Researcher: The target is the bacterial killer suppression protein HigA: MAVELTFKTKKLEKCASNFRRCQREMGLVRAQRFHRRLSDLFHASSLDDLQHLPGHFHELVGTRKGQWSCDLDQPYRLIFEPIDSAGRPIIVVVEIVDYH

The starting design is an 82-residue minibinder: MELSEIIREIERRFEYYYSLGPKPIIKAIRSSRRKKESGEELLEEIEEIIREAIENFIQFLKYYLLEKSEESEKKRRRKRRR

In silico complex, binder last:
């Protein structure tokens, strides 16, 4: 069952739907990783299954509890948040952050 | 691997990009009705949506296949050093 992806910002949504625009916004390598992570999220059977994929998928703690992280190109990471829903699983793609 | 894993990854990426089409197409249809656009104008909007999905997939194929070709070449070079 495919995951429904939603995006916190229109910038992320446009980057997700148009690779060339994504490449202009964040560069080739980051864009390739971003689209790969989105495909991985789309196909995820469960959050636990994500932890077996390349990219260091893991749940965050503290002020980001309930959010998850995975790697893009160093030092960048993708932050996303699963939403409990009675229907299809939904993941909100929240932001890309620079982790020095 | 490798061929079956490559085919599976290609299939997975196609499925993802294909999934991006229905929502903007439905939105374009609804907007066209409200604005009373011609059928030709609506078709052009839909064609752009489809073209973008195809371009996403083509860009993936270019980079993914190049990456796999380089990985295979590196493995052959290491085996020849023996």
């Amino acid at each position: 069952m495919a995951v429904e992806l939603t995006f916190k910002t229109k910038k992320l949504e446009k980057c997700a739907s148009n690779f060339r625009r994504c490449q202009r916004e964040m560069g080739l390598v980051r864009a390739q990783r971003f689209h790969r992570r989105l495909s991985d999220l789309f196909h995820a059977s469960s959050l636990d299954d994500l932890q077996h994929l390349p990219g260091h998928f893991h749940e965050l703690v503290g002020t980001r509890k309930g959010q998850w992280s995975c790697d893009l190109d160093q030092p960048y990471r993708l932050i996303f948040e699963p939403i409990d829903s009675a229907g299809r699983p939904i993941i909100v793609v929240v932001e890309i952050v620079d982790y020095h | 691997m490798e061929l079956s894993e490559i085919i599976r990854e290609i299939e997975r990426r196609f499925e993802y990009y294909y999934s991006l089409g229905p929502k903007p197409i439905i939105k374009a249809i609804r907007s066209s009705r409200r604005k009373k656009e011609s059928g030709e104008e609506l078709l052009e909007e839909i064609e752009e949506i489809i073209r973008e999905a195809i371009e996403n997939f083509i860009q993936f194929l270019k980079y993914y296949l190049l990456e796999k070709s380089e990985e295979s070449e590196k493995k052959r070079r290491r085996k020849r050093r023996r």

Where do they meet?

Modeller: On a mostly helical face of HigA. The binder's first helix lies against target Leu5 and the stretch from His35 to His43, while its second reaches target Ser17, Phe19, Leu28 and Gln32. All structures and outcomes here are computed predictions, not measurements.

Researcher: Binder Arg13, in the first helix, rests against target Arg36 and Ser39. Up, down or flat: how does R13A affect binding?

Modeller: Down, sharply, in the prediction. The mutant has no reliable placement on the target. Alanine may be too short to replace the packing of arginine's long side chain.

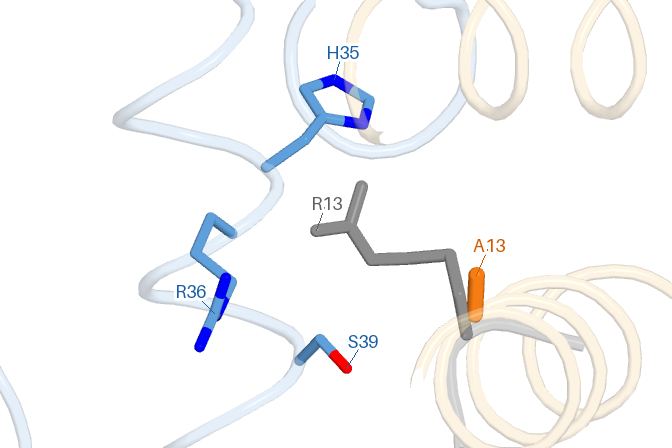
R13A beside target His35, Arg36 and Ser39, with the old side chain gray, the new one orange and target residues blue. These views use one predicted model apiece and draw its polar contacts as dashes; some don't hold up in repeat predictions, and the text doesn't count them.

Researcher: Binder Tyr63, in the second helix, touches target Phe19, Leu28 and Gln32. What happens to binding with Y63R?

Modeller: It is predicted to fall. Arginine keeps the contacts with target Leu28 and Gln32 but loses Phe19. A flexible, charged chain probably suits this partly hydrophobic patch less well than a ring.

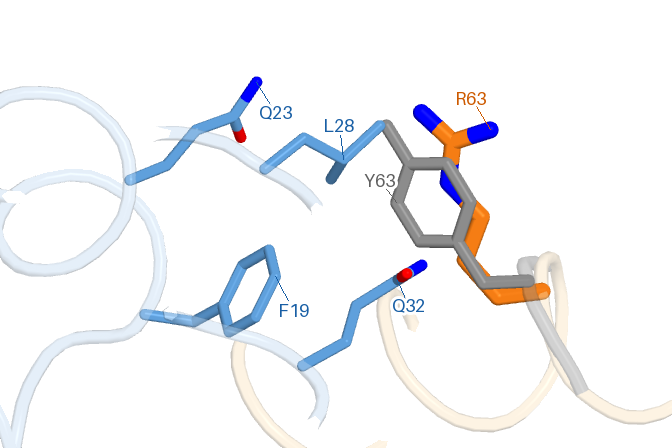
Y63R with target Phe19, Gln23, Leu28 and Gln32.

Researcher: In the first helix, binder Arg12 forms a salt bridge with target Asp40, lies against target His43 and hydrogen-bonds to it through the binder backbone. Does R12I make the binder less effective?

Modeller: Yes, far less effective, as modelled, and no dependable bound arrangement emerges. Isoleucine cannot pair with aspartate's charge, so the edit probably removes an anchor.

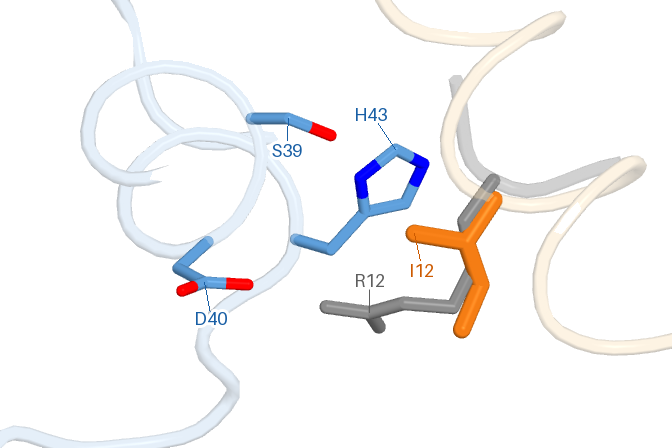
R12I with target Ser39, Asp40 and His43.

Researcher: Binder Leu20, further along that helix, only grazes target Ala16 and Ser17. Could L20F give a tighter hold?

Modeller: No, the predicted hold stays similar. Phenylalanine settles against both residues, but binder Tyr16 loses contact with target Leu5, so gain and loss may cancel. Leucine stays.

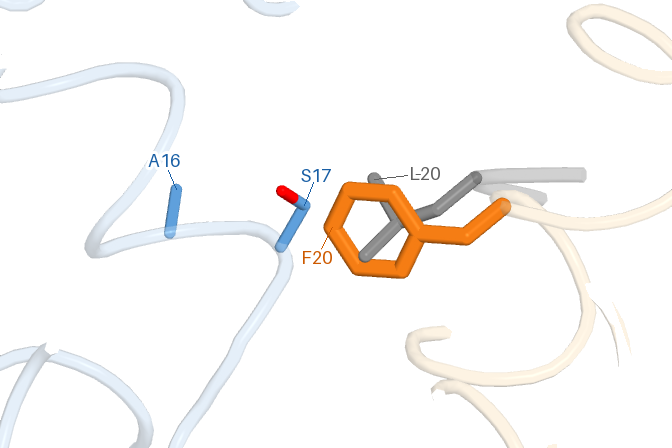
L20F with target Ala16 and Ser17.

Researcher: Back to binder Arg13, against target Arg36 and Ser39. Is binding up, down or flat with R13Q?

Modeller: Down, by the prediction, with the binder's placement uncertain. Glutamine keeps some of arginine's length and polarity, but its shorter, neutral chain seems an incomplete substitute.

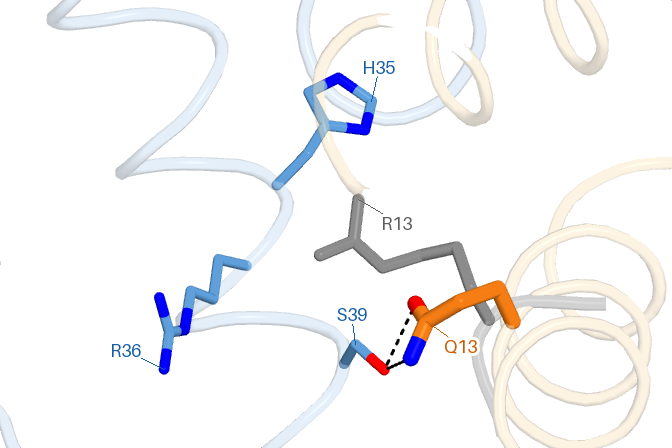
R13Q with target His35, Arg36 and Ser39.

Researcher: Binder Glu55, in the second helix, brushes target Arg20. What happens to binding in the E55N mutant?

Modeller: It is expected to drop. Asparagine makes no lasting contact with the target. Even with so little contact, glutamate's negative charge may have been attracting that arginine.

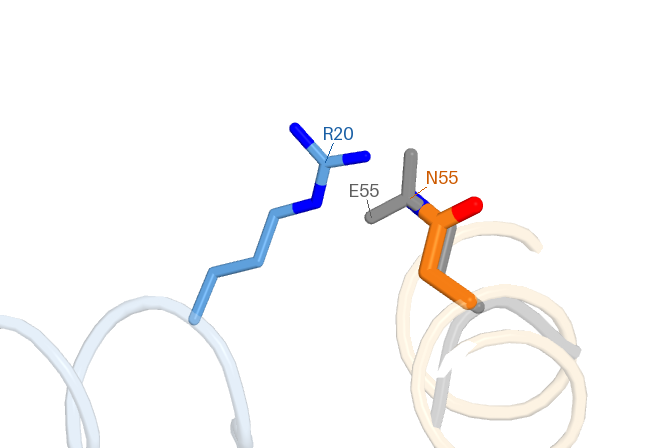
E55N with target Arg20.

Researcher: Binder Tyr16, in the first helix, nestles among target Leu5, Leu38, Ser39 and Phe42. Does Y16F make the binder less effective?

Modeller: No, it is predicted to be far more effective. Phenylalanine touches the same residues, so the contacts alone don't explain the gain. Plausibly, this largely hydrophobic pocket prefers a ring without a hydroxyl, which is costly to pull out of water. This mutant becomes the best design so far, and the next edit builds on it.

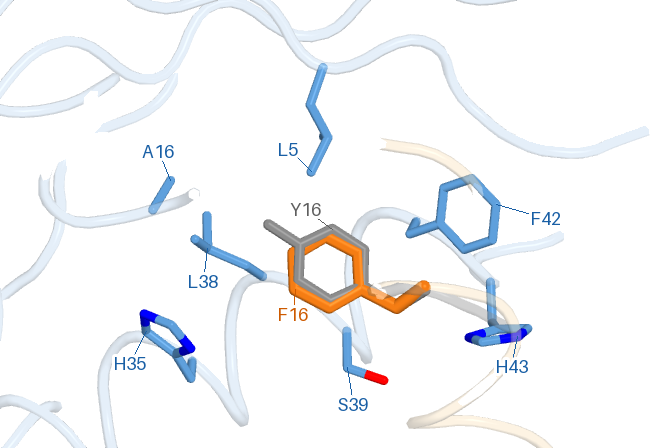
Y16F among target residues including Leu5, Leu38, Ser39 and Phe42.

Researcher: In that design, binder Arg13 leans only on target Arg36. Could R13F tighten the hold?

Modeller: No, the computed hold is much looser, and the mutant finds no convincing position on the target. A rigid, uncharged ring apparently cannot stand in for arginine.

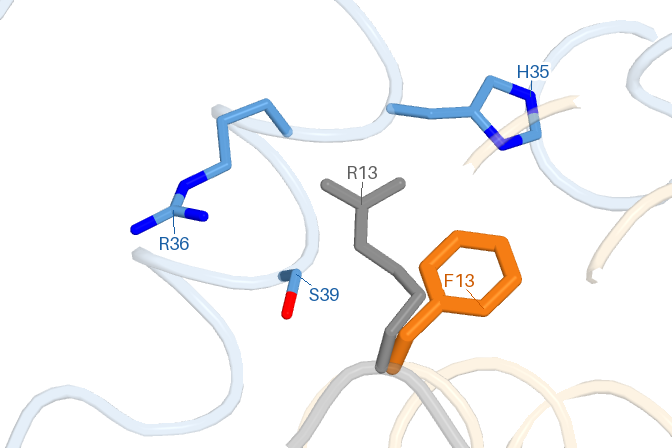
R13F with target His35, Arg36 and Ser39.

Researcher: Binder Pro24 sits in the first helix without any consistent target contact. Up, down or flat for P24L?

Modeller: Up, in the prediction. Leucine only skims target Glu13 and Ser17, but salt bridges appear elsewhere: binder Lys27 with target Glu13, and binder Glu52 with target Lys14. Proline lacks the backbone hydrogen bond donor that helices use, so replacing it may make the helix more regular and align those charges. P24L joins Y16F in the best design so far.

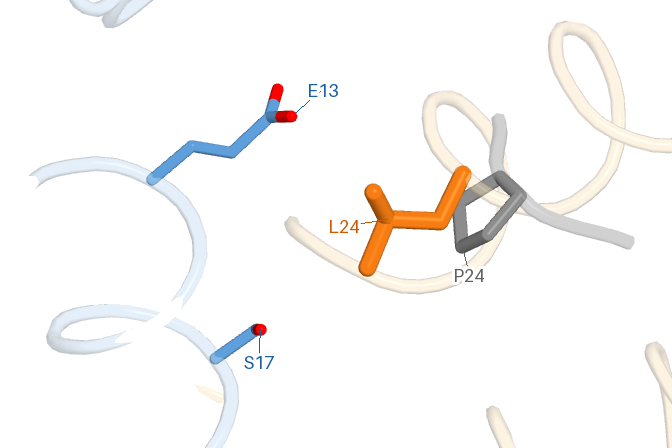
P24L with target Glu13 and Ser17.

Researcher: Binder Arg13 still rests on target Arg36. What happens to binding with R13F on this new background?

Modeller: It is predicted to fall steeply. Phenylalanine lies against target Arg36 and Ser39, but binder Glu52 loses its salt bridge with target Lys14 and its packing against target Asn18. Accommodating the ring may shift the binder at the expense of distant contacts.

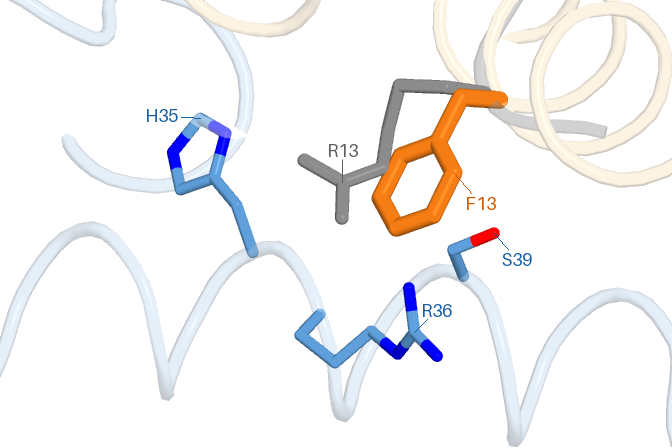
R13F beside target His35, Arg36 and Ser39.

Researcher: Does R13P, replacing that same binder arginine against target Arg36, make the binder less effective?

Modeller: Yes, much less effective, as computed, with no trustworthy bound structure. Proline gives up arginine's reach and charge, and probably also distorts the helix beside binder Arg12.

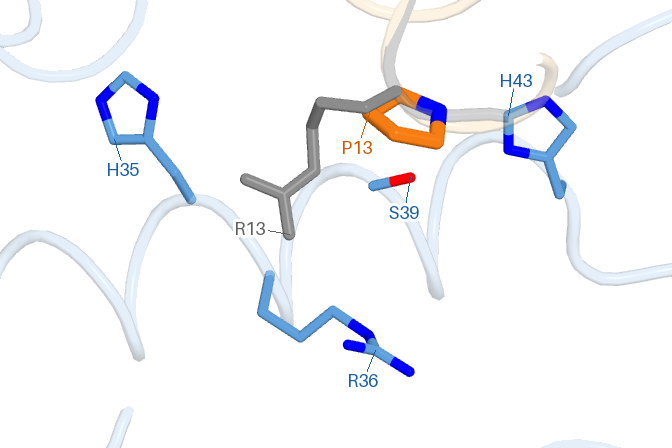
R13P with target His35, Arg36, Ser39 and His43.

Researcher: Binder Ser19, in the first helix, sits against target Phe42. Could S19G give a tighter hold?

Modeller: No, the modelled hold stays similar. Glycine hardly reaches target Phe42. At target His43, binder Arg12 loses its backbone hydrogen bond, while binder Glu15 trades packing for a hydrogen bond. Binder Asn56 also gains packing against target Phe19. These shifts may balance out, and serine is kept.

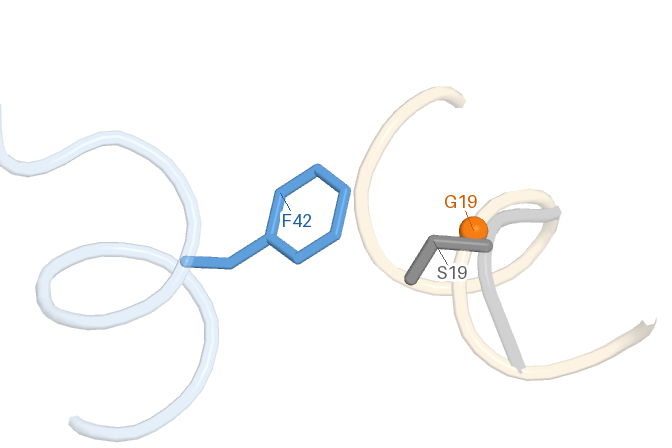
S19G with target Phe42.

Researcher: Binder Leu3, near the start of the first helix, has no stable contact with the target. Up, down or flat for L3E?

Modeller: Flat, the prediction says. Glutamate doesn't engage the target either, presumably because the position is too far from the interface. The edit is not carried forward.

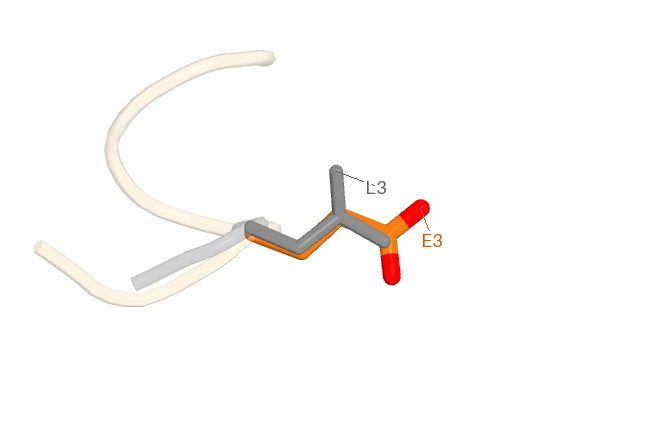
L3E, with no target residue near enough to be drawn.

Researcher: Binder Leu24 lightly touches target Glu13 and Ser17. What happens to binding in the L24D mutant?

Modeller: It is expected to drop a long way, and the binder can't be placed with confidence. Aspartate is a poor helix former and would put a negative charge near target Glu13. Either effect could undo what leucine provides.

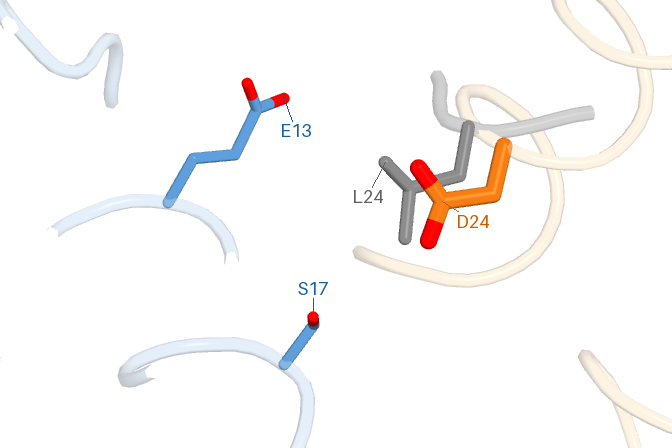
L24D with target Glu13 and Ser17.

Researcher: In the best design so far, binder Tyr63 contacts just target Leu28. Does Y63H make the binder less effective?

Modeller: No, it is predicted to be about equally effective. Histidine keeps that contact, which suggests a smaller aromatic ring is enough here. Tyrosine stays.

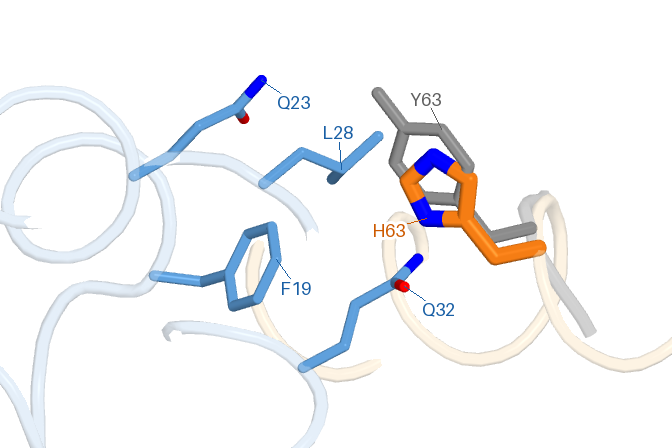
Y63H with target Phe19, Gln23, Leu28 and Gln32.

Researcher: Binder Glu52, in the second helix, has its salt bridge with target Lys14, and both touches and hydrogen-bonds to target Asn18. Could E52A tighten the hold?

Modeller: No, the computed hold is much the same. Alanine loses those bonds and just brushes target Ser17 and Asn18, while binder Leu20 gains packing against target Ser17. That may compensate, or the polar contacts may be worth little in competition with water. Glutamate is retained.

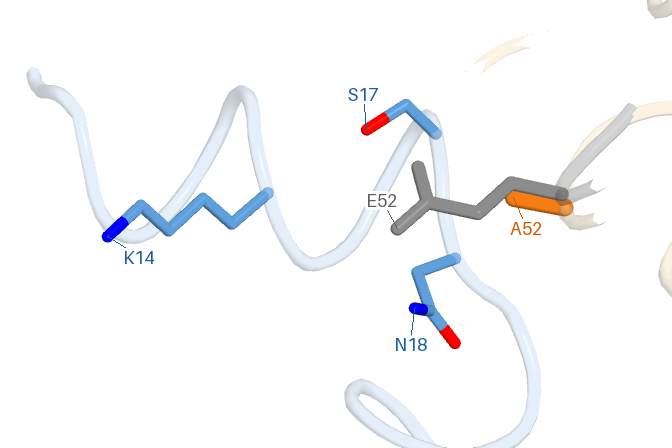
E52A with target Lys14, Ser17 and Asn18.

Researcher: Which design is best overall?

Modeller: Y16F/P24L, which has a confidently modelled interface and is predicted to bind far better than the start: MELSEIIREIERRFEFYYSLGPKLIIKAIRSSRRKKESGEELLEEIEEIIREAIENFIQFLKYYLLEKSEESEKKRRRKRRR

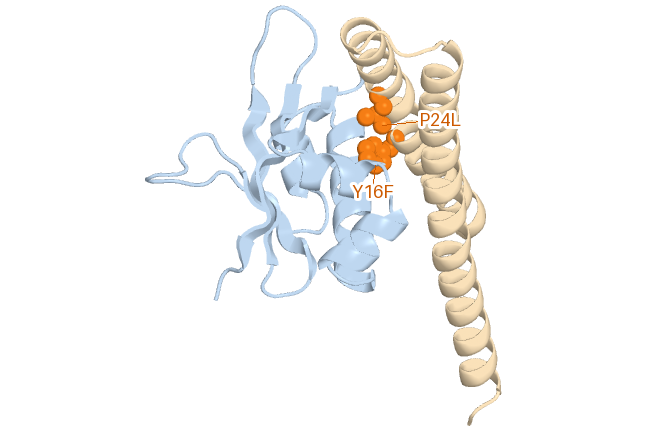
The whole final complex, with the target pale blue, the binder pale orange and the Y16F/P24L side chains as orange spheres.

Researcher: So what does this target want from a binder?

Modeller: The predictions favor a hydrophobic center flanked by polar contacts. Binder position 16 does better with phenylalanine than tyrosine in the pocket of target Leu5, Leu38, Ser39 and Phe42. Beside it, they favor binder Arg12 for target Asp40 and His43, and binder Arg13 against target Arg36, where alanine, glutamine, phenylalanine and proline all fare worse.

At binder position 24 they favor leucine, uncharged and comfortable in a helix, with binder Lys27 pairing with target Glu13. On the second helix, they favor an acidic binder residue 55 facing target Arg20, and a ring at binder position 63 against target Leu28. Binder Tyr17, Lys23, Asn56 and Gln59 also make contacts in the final model, though no edit tests them. Binder positions 3, 19, 20 and 52 tolerate the edits tried, without gain.

The predictions argue against removing the charges at binder positions 12, 13 and 55, placing arginine at 63 or aspartate at 24, and having proline at 13 or 24 in the first helix.